# Fitting a minibinder to the cytochrome subunit of sulfide dehydrogenase

The site on this bacterial cytochrome subunit mixes flexible-looking loops with helices, and places charged side chains beside prolines, tyrosines and leucines. A binder has to cover the nonpolar patches while compensating any polar groups it takes away from water.

Target sequence: MTGRVLLAAAAALAAAARPAPAADISYGEYLANECVACHPPDVTDGVIPPLWLLPRDYFVQALREYREGTRDNPVMRSVARSLGEEEIQALADYFEYLGEQKRKGGS

Starting minibinder, 81 residues: QPLSPETQKAVEEAKKLVKKLAKEGKSIEEIAERLREKFPNYKTIRVMAVEVPDGIYILVDMIDKKNKDVLIHMKVQEAPQ

Predicted starting complex, target first:
């Protein structure tokens, strides 16, 4: 029982821990300037999250869903339709980096 | 921008349930199952936990049959001082 949990966690960490970042975060940072007016960095409970709080895979999938119309929020759909796949990945990299910085800065 | 009264009620009920279950130590899988039972009119419910230095947050993503969404985030545990 215990060995299964540990092996799975270790494998996931090795896979995630550090392939080289796919992209430079500077492009995502530039694009993100348009996001933070509605998604402020402060965390309070609510329904408009700071974007650095979102797991990367969820961030990418949510933007694709807005772009495709399977999530119906007119503001976010308009934003998402202005973004190509490259821009989505760049934003995802940037906000993942910010989330990692938040996790490191807590001690 | 403003949530409908029905959505606002669902948000408050979901937050209350999630905070209760998190305090009881339930897994995100159990929390998601309990939310699906409580909100059968939402076709998609996704639950994620994120650990950051100021605490543990739970994200709840709920999409109804008309594709209207709400993404709820809430702190469920404070960081140790």
């Amino acid at each position: 029982m215990t060995g299964r949990v540990l092996l799975a966690a270790a494998a996931a960490l090795a896979a995630a821990a550090r392939p080289a970042p796919a992209a430079d975060i500077s492009y995502g940072e530039y694009l993100a300037n348009e996001c933070v007016a509605c998604h402020p960095p402060d965390v309070t409970d609510g329904v408009i999250p700071p974007l650095w709080l979102l797991p990367r895979d969820y961030f990418v999938q949510a933007l694709r869903e807005y772009r495709e119309g399977t999530r119906d929020n007119p503001v976010m759909r308009s934003v998402a339709r202005s973004l190509g796949e490259e821009e989505i990945q760049a934003l995802a990299d940037y906000f993942e980096y910010l989330g990692e910085q938040k996790r490191k800065g807590g001690s | 921008q403003p949530l409908s009264p029905e959505t606002q009620k669902a948000v408050e009920e979901a937050k209350k349930l999630v905070k209760k279950l998190a305090k009881e130590g339930k897994s995100i899988e159990e929390i998601a199952e309990r939310l699906r039972e409580k909100f059968p009119n939402y076709k998609t419910i996704r639950v994620m936990a994120v650990e950051v230095p100021d605490g543990i947050y739970i994200l709840v993503d709920m999409i109804d049959k008309k594709n209207k969404d709400v993404l709820i985030h809430m702190k469920v545990q404070e960081a140790p001082q």

All structures and binding changes described here are computational predictions, not experimental observations. Each variant is built on, and compared with, the best design so far, called the reference.

## M74→H

M74→H, in the binder's third strand, is predicted to impair binding. Methionine rests against target D45, whereas histidine finds no lasting partner. The salt bridge between binder K19 and target D45 also disappears, suggesting that the disturbance spreads beyond the replaced residue.

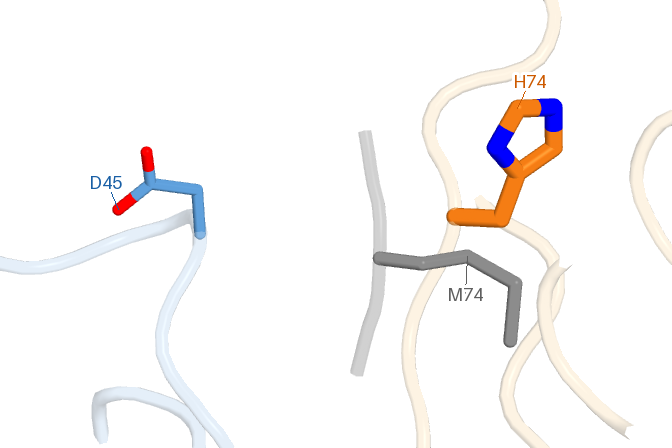
M74→H near target D45, with the old side chain in gray, the new one in orange and target residues in blue. Throughout, dashed lines are the polar contacts of just the one model drawn; a bond that most other predictions lack is treated as absent in the text.

## D61→Q and I72→N

Combining D61→Q in the second strand with I72→N in the third has a strongly negative predicted effect. In the reference, binder D61 hydrogen-bonds to target Y58 and forms a salt bridge with target R71, while binder I72 only grazes target G46 and V47. The variant cannot be placed reliably. Losing the charge may matter, but the replacements cannot be judged separately.

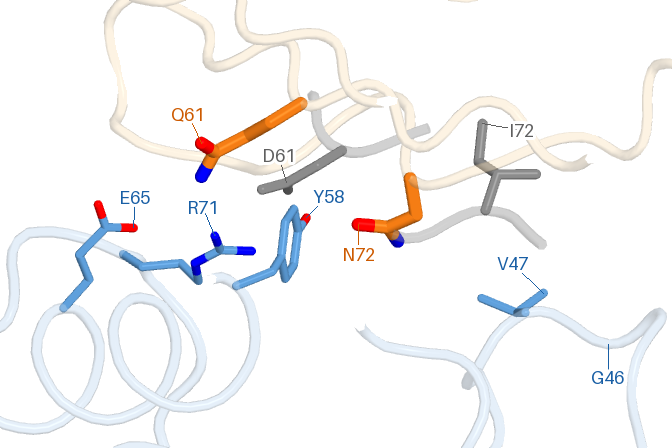
D61→Q and I72→N with target G46, V47, Y58, E65 and R71.

## R46→Q and I72→G

With R46→Q in the first strand and I72→G, the design ranks lower. The arginine pairs with target E65 but lies near the like-charged target R71; glutamine merely brushes target Y58. Glycine makes no steady contact, and binder V70 and H73 lose some of theirs. Since glycine favors strands poorly, it may loosen this segment.

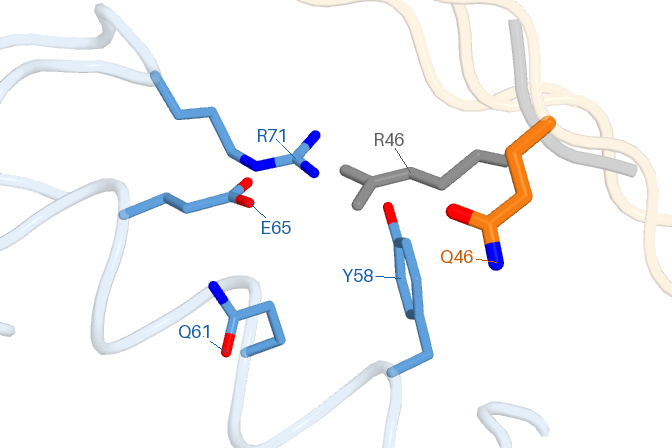
R46→Q with target Y58, Q61, E65 and R71.

## Q8→R and R46→K

Q8→R in the first helix, together with R46→K, is predicted to improve binding. Binder position 8 has no steady target contact before or after. Lysine gives up both the salt bridge to target E65 and the close approach to target R71, and binder K68 gains a salt bridge with target D72. Reduced repulsion may help, although glutamine removed it too, and neither replacement is tested alone. Both enter the reference.

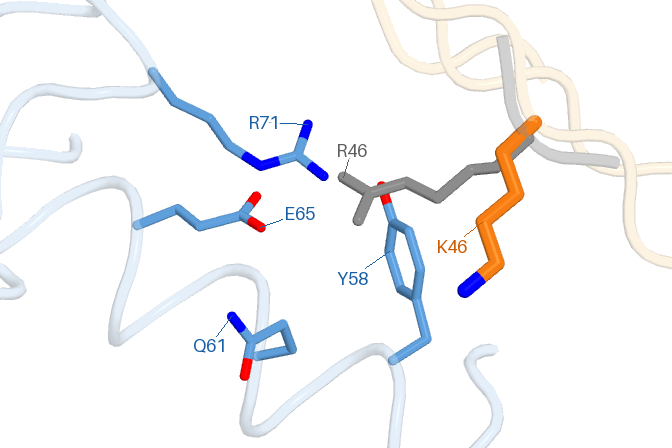
R46→K with target Y58, Q61, E65 and R71.

## V52→N and I72→T

The pair V52→N, in the first strand, and I72→T ranks far lower. Asparagine still meets target W52, but is probably a poorer partner for its ring than valine. Threonine only skims target V47, and binder V11 and V70 lose their hold on that residue. Either polar replacement could be responsible.

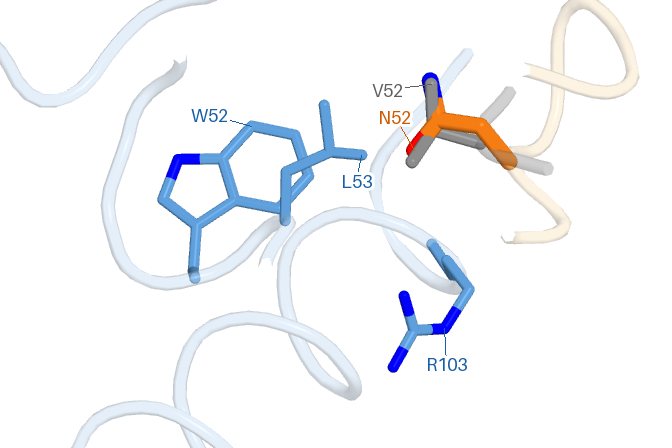
V52→N with target W52, L53 and R103.

## I63→Q and I72→Q

Introducing I63→Q in the second strand alongside I72→Q is predicted to diminish binding sharply. Binder I63 lies against target R71 in the reference, but the variant has no dependable pose to compare. Removing two branched, strand-favoring side chains may unsettle the binder's sheet.

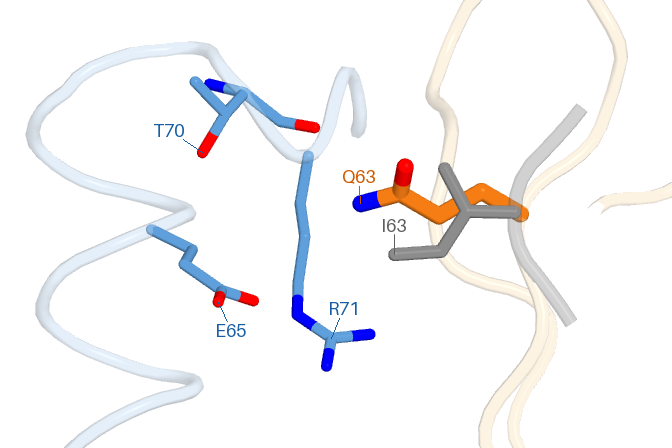
I63→Q, laid onto the earlier design's pose, with target E65, T70 and R71.

## D61→R and I72→T

For D61→R with I72→T, the predicted effect is strongly negative. Again the binding arrangement is uncertain. Arginine would put a positive charge where aspartate paired with target R71, a plausible source of repulsion, though the threonine may contribute too.

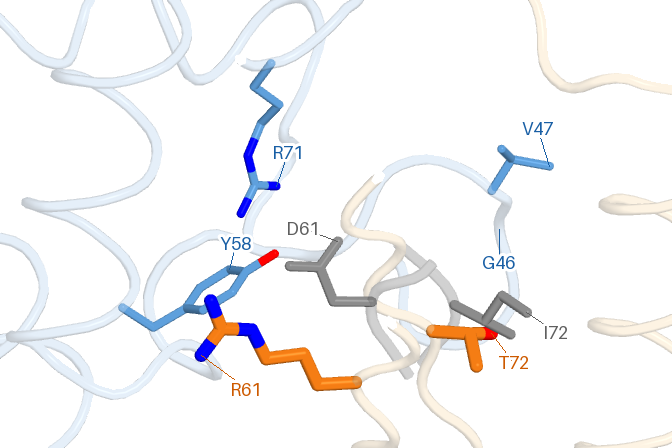
D61→R and I72→T with target G46, V47, Y58 and R71.

## L71→I

L71→I, in the third strand, is predicted to boost binding. Leucine touches target P49 and Y58, while isoleucine keeps only P49, so added contact does not explain the gain. Branching next to the backbone may suit the strand better. The replacement is carried forward.

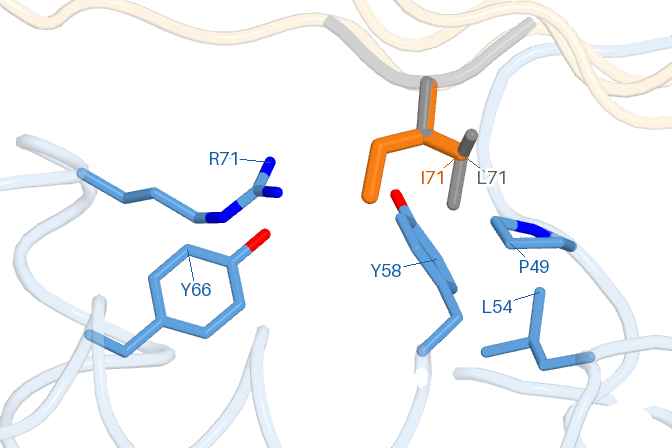
L71→I with target P49, L54, Y58, Y66 and R71.

## P53→I and D69→Y

The variant carrying P53→I, in the loop after the first strand, and D69→Y, in the third strand, ranks lower. Isoleucine gains a backbone hydrogen bond with target K102. Tyrosine keeps the hydrogen bond to target Y66 and adds one to target N73, but forfeits aspartate's salt bridge with target R71. Binder I63 also leaves that arginine. The lost charge pairing may outweigh the new contacts.

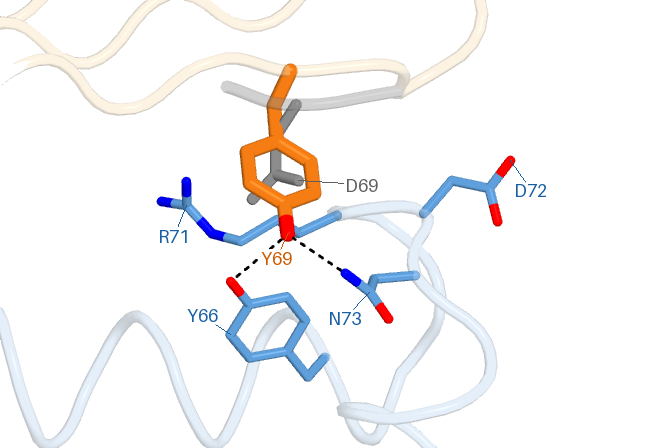
D69→Y with target Y66, R71, D72 and N73.

## I71→L and H73→V

Reverting with I71→L while adding H73→V, also in the third strand, is predicted to impair binding. Leucine regains target Y58. Valine keeps a backbone hydrogen bond with target G46 and touches target P49, but lacks histidine's side-chain hydrogen bonds and broad reach across the loop. The reversion alone could account for the decline, given isoleucine's earlier advantage.

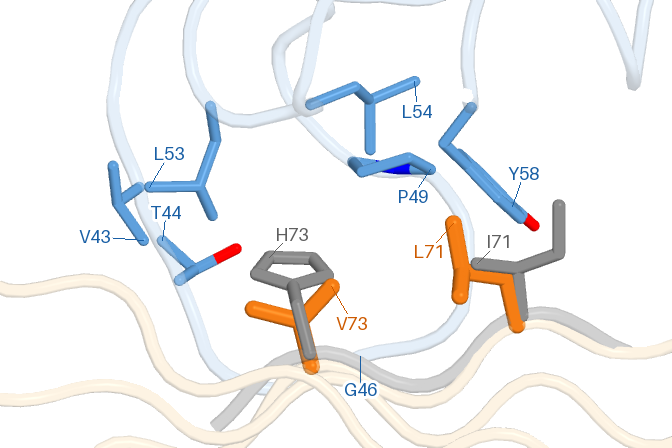
H73→V and I71→L with target V43, T44, G46, P49, L53, L54 and Y58.

## I63→P

On its own, I63→P ranks far lower. The contact with target R71 vanishes, and neighboring contacts rearrange: binder D69 gains target N73, while binder N67 loses target T70. Proline lacks a backbone NH and probably distorts the strand.

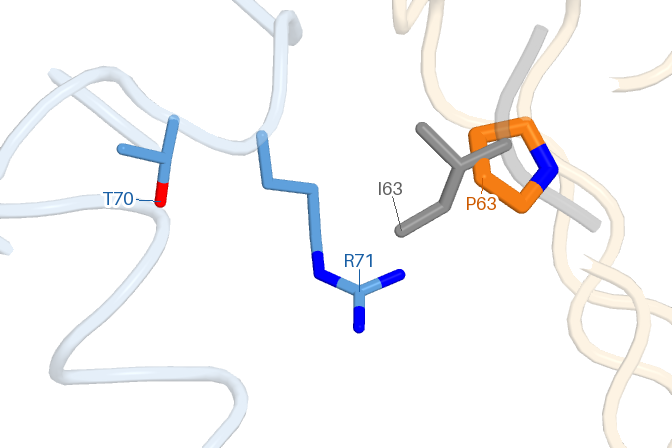
I63→P with target T70 and R71.

## D69→R

D69→R is predicted to diminish binding greatly. The salt bridge with target R71 becomes an encounter between positive charges, and the hydrogen bond to target Y66 is lost. Binder N67 also loses its backbone bond with target D72. Together with the tyrosine variant, this suggests that the position needs a negative charge.

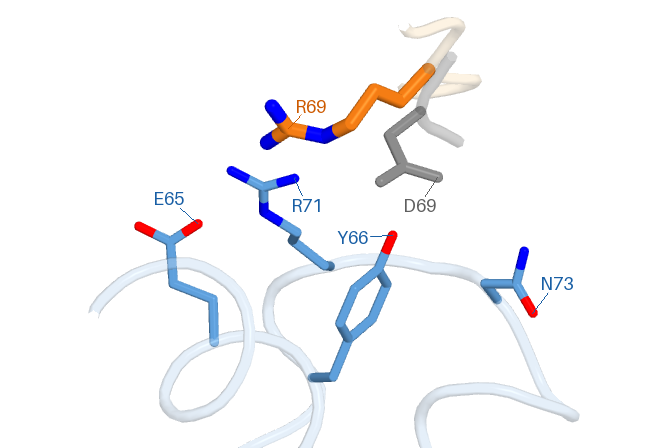
D69→R with target E65, Y66, R71 and N73.

## H73→V

H73→V alone leaves predicted binding about the same, and the reference keeps histidine. Valine again retains only target P49 and the backbone bond with target G46. Histidine's extra contacts apparently bring little net advantage, perhaps because burying a polar ring has a cost. This points to I71→L as the liability in the earlier pair.

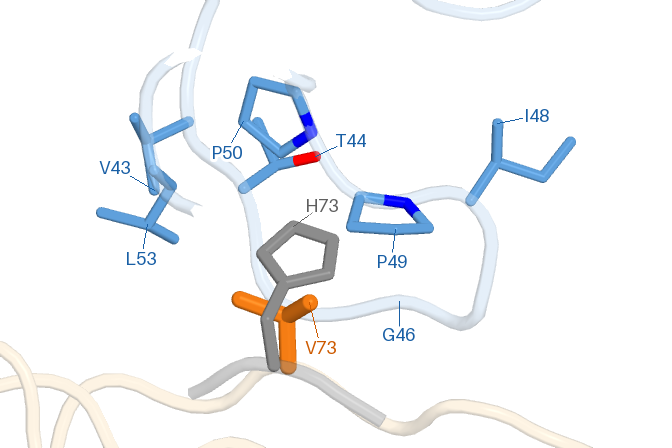
H73→V with target V43, T44, G46, I48, P49, P50 and L53.

## P53→T

The predicted effect of P53→T is positive. Proline simply leans on target K102 and R103. Threonine hydrogen-bonds to the K102 backbone through both its own backbone and its side chain, and touches target R103, K104 and G105. Binder V52 shifts from target W52 to K102. Isoleucine also made the backbone bond, so the hydroxyl may add something, although D69→Y clouds that comparison. Threonine joins the reference.

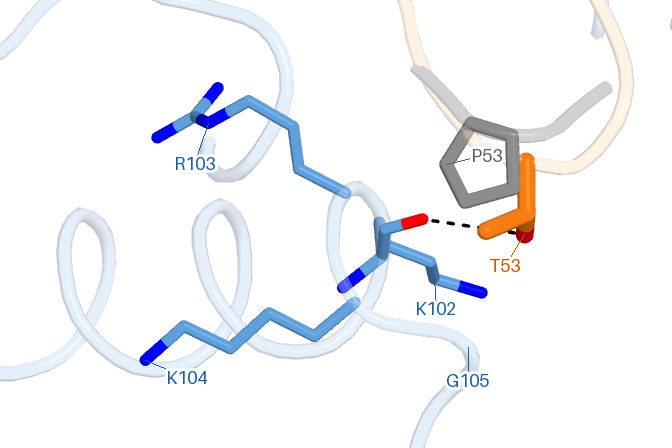
P53→T with target K102, R103, K104 and G105.

## V11→Q and H73→N

V11→Q in the first helix, paired with H73→N, ranks far lower. Glutamine still touches target V47, but brings a polar amide to a nonpolar contact. Asparagine hydrogen-bonds to the backbone of target T44 and loses the bonds with target G46 that include the backbone link valine preserved. Binder K19 and V70 also release target D45 and V47. The grip on this loop seems to loosen, through either replacement or both.

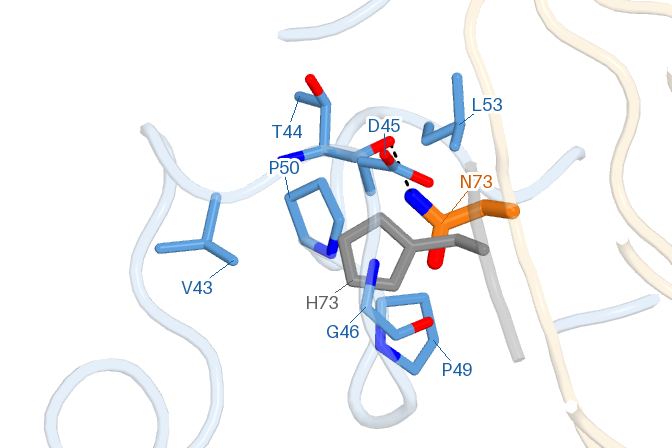
H73→N with target V43, T44, D45, G46, P49, P50 and L53.

## D61→S

D61→S is predicted to impair binding. Serine hydrogen-bonds to target Y58 and R71, but cannot form aspartate's salt bridge. With the partners unchanged, the charge itself appears to matter.

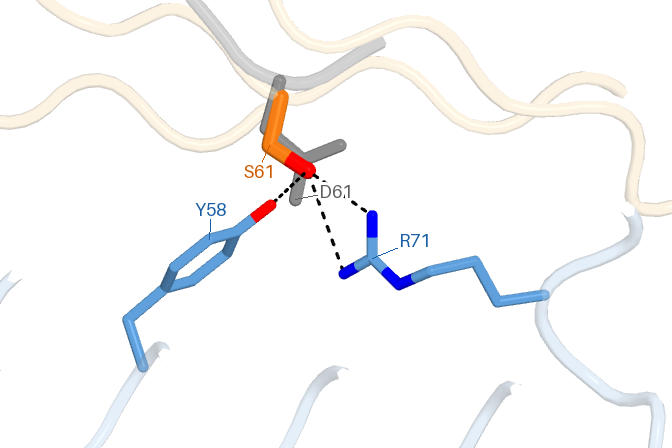
D61→S with target Y58 and R71.

## K75→R

With K75→R in the third strand, the ranking is essentially unchanged, and lysine stays. Arginine keeps the backbone bond with target T44 and lies against that residue, but the bond to target D45 is lost. Lysine's hydrogen bonds use its backbone, which may explain the tolerance for a similar side chain.

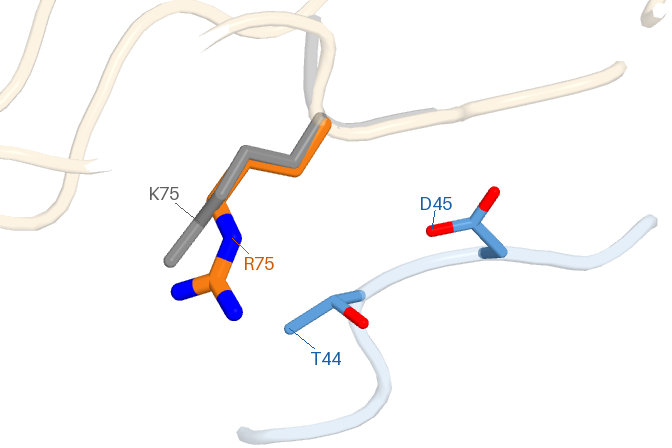
K75→R with target T44 and D45.

## N67→G and H73→V

Together, N67→G at the start of the third strand and H73→V rank lower. Glycine keeps the backbone bond with target D72 but loses the contact with target T70. Valine again holds only target G46 and P49. Glycine is the likelier cause, though valine's neutral result came on an earlier reference.

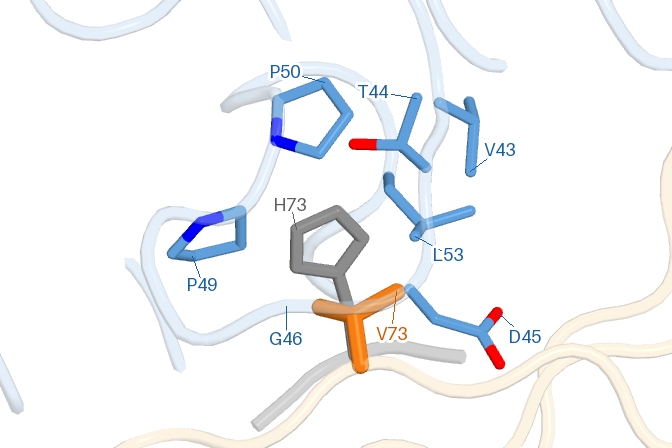
H73→V with target V43, T44, D45, G46, P49, P50 and L53.

## The resulting design

The best design carries Q8→R, R46→K, P53→T and L71→I. It ranks far higher than the start, with a confidently predicted interface.

Final sequence: QPLSPETRKAVEEAKKLVKKLAKEGKSIEEIAERLREKFPNYKTIKVMAVEVTDGIYILVDMIDKKNKDVIIHMKVQEAPQ

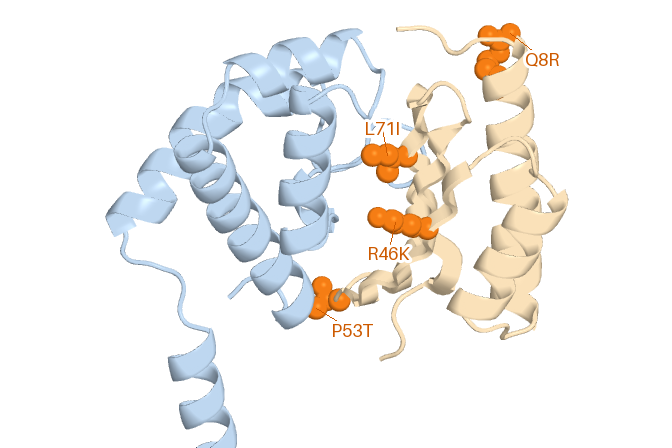
The final complex, with the target in pale blue, the binder in pale orange and the side chains that differ from the start as orange spheres.

## What this target wants from a binder

The predictions favor aspartates at binder positions 61 and 69, which pair with target R71 and hydrogen-bond to target Y58 and Y66, with I63 lying against the same arginine. They favor isoleucine over leucine at binder 71, and threonine at binder 53 to engage the backbone of target K102.

Nonpolar binder residues supply much of the remaining modelled interface: L3, V11 and V70 meet target V47, while M48, V50 and L59 cover the patch from target L53 to Y58. Binder positions 73 and 75 hold the target's T44–G46 loop through backbone bonds, and tolerate valine and arginine respectively.

The predictions argue against neutral or positive replacements of either aspartate, and against proline at binder 63. Polar residues at binder 11, 52 and 72, and glycine at 67 or 72, also look unfavorable, though these appear only in pairs. Extra contacts alone are a poor guide: charge pairing and well-formed strands appear to count for more.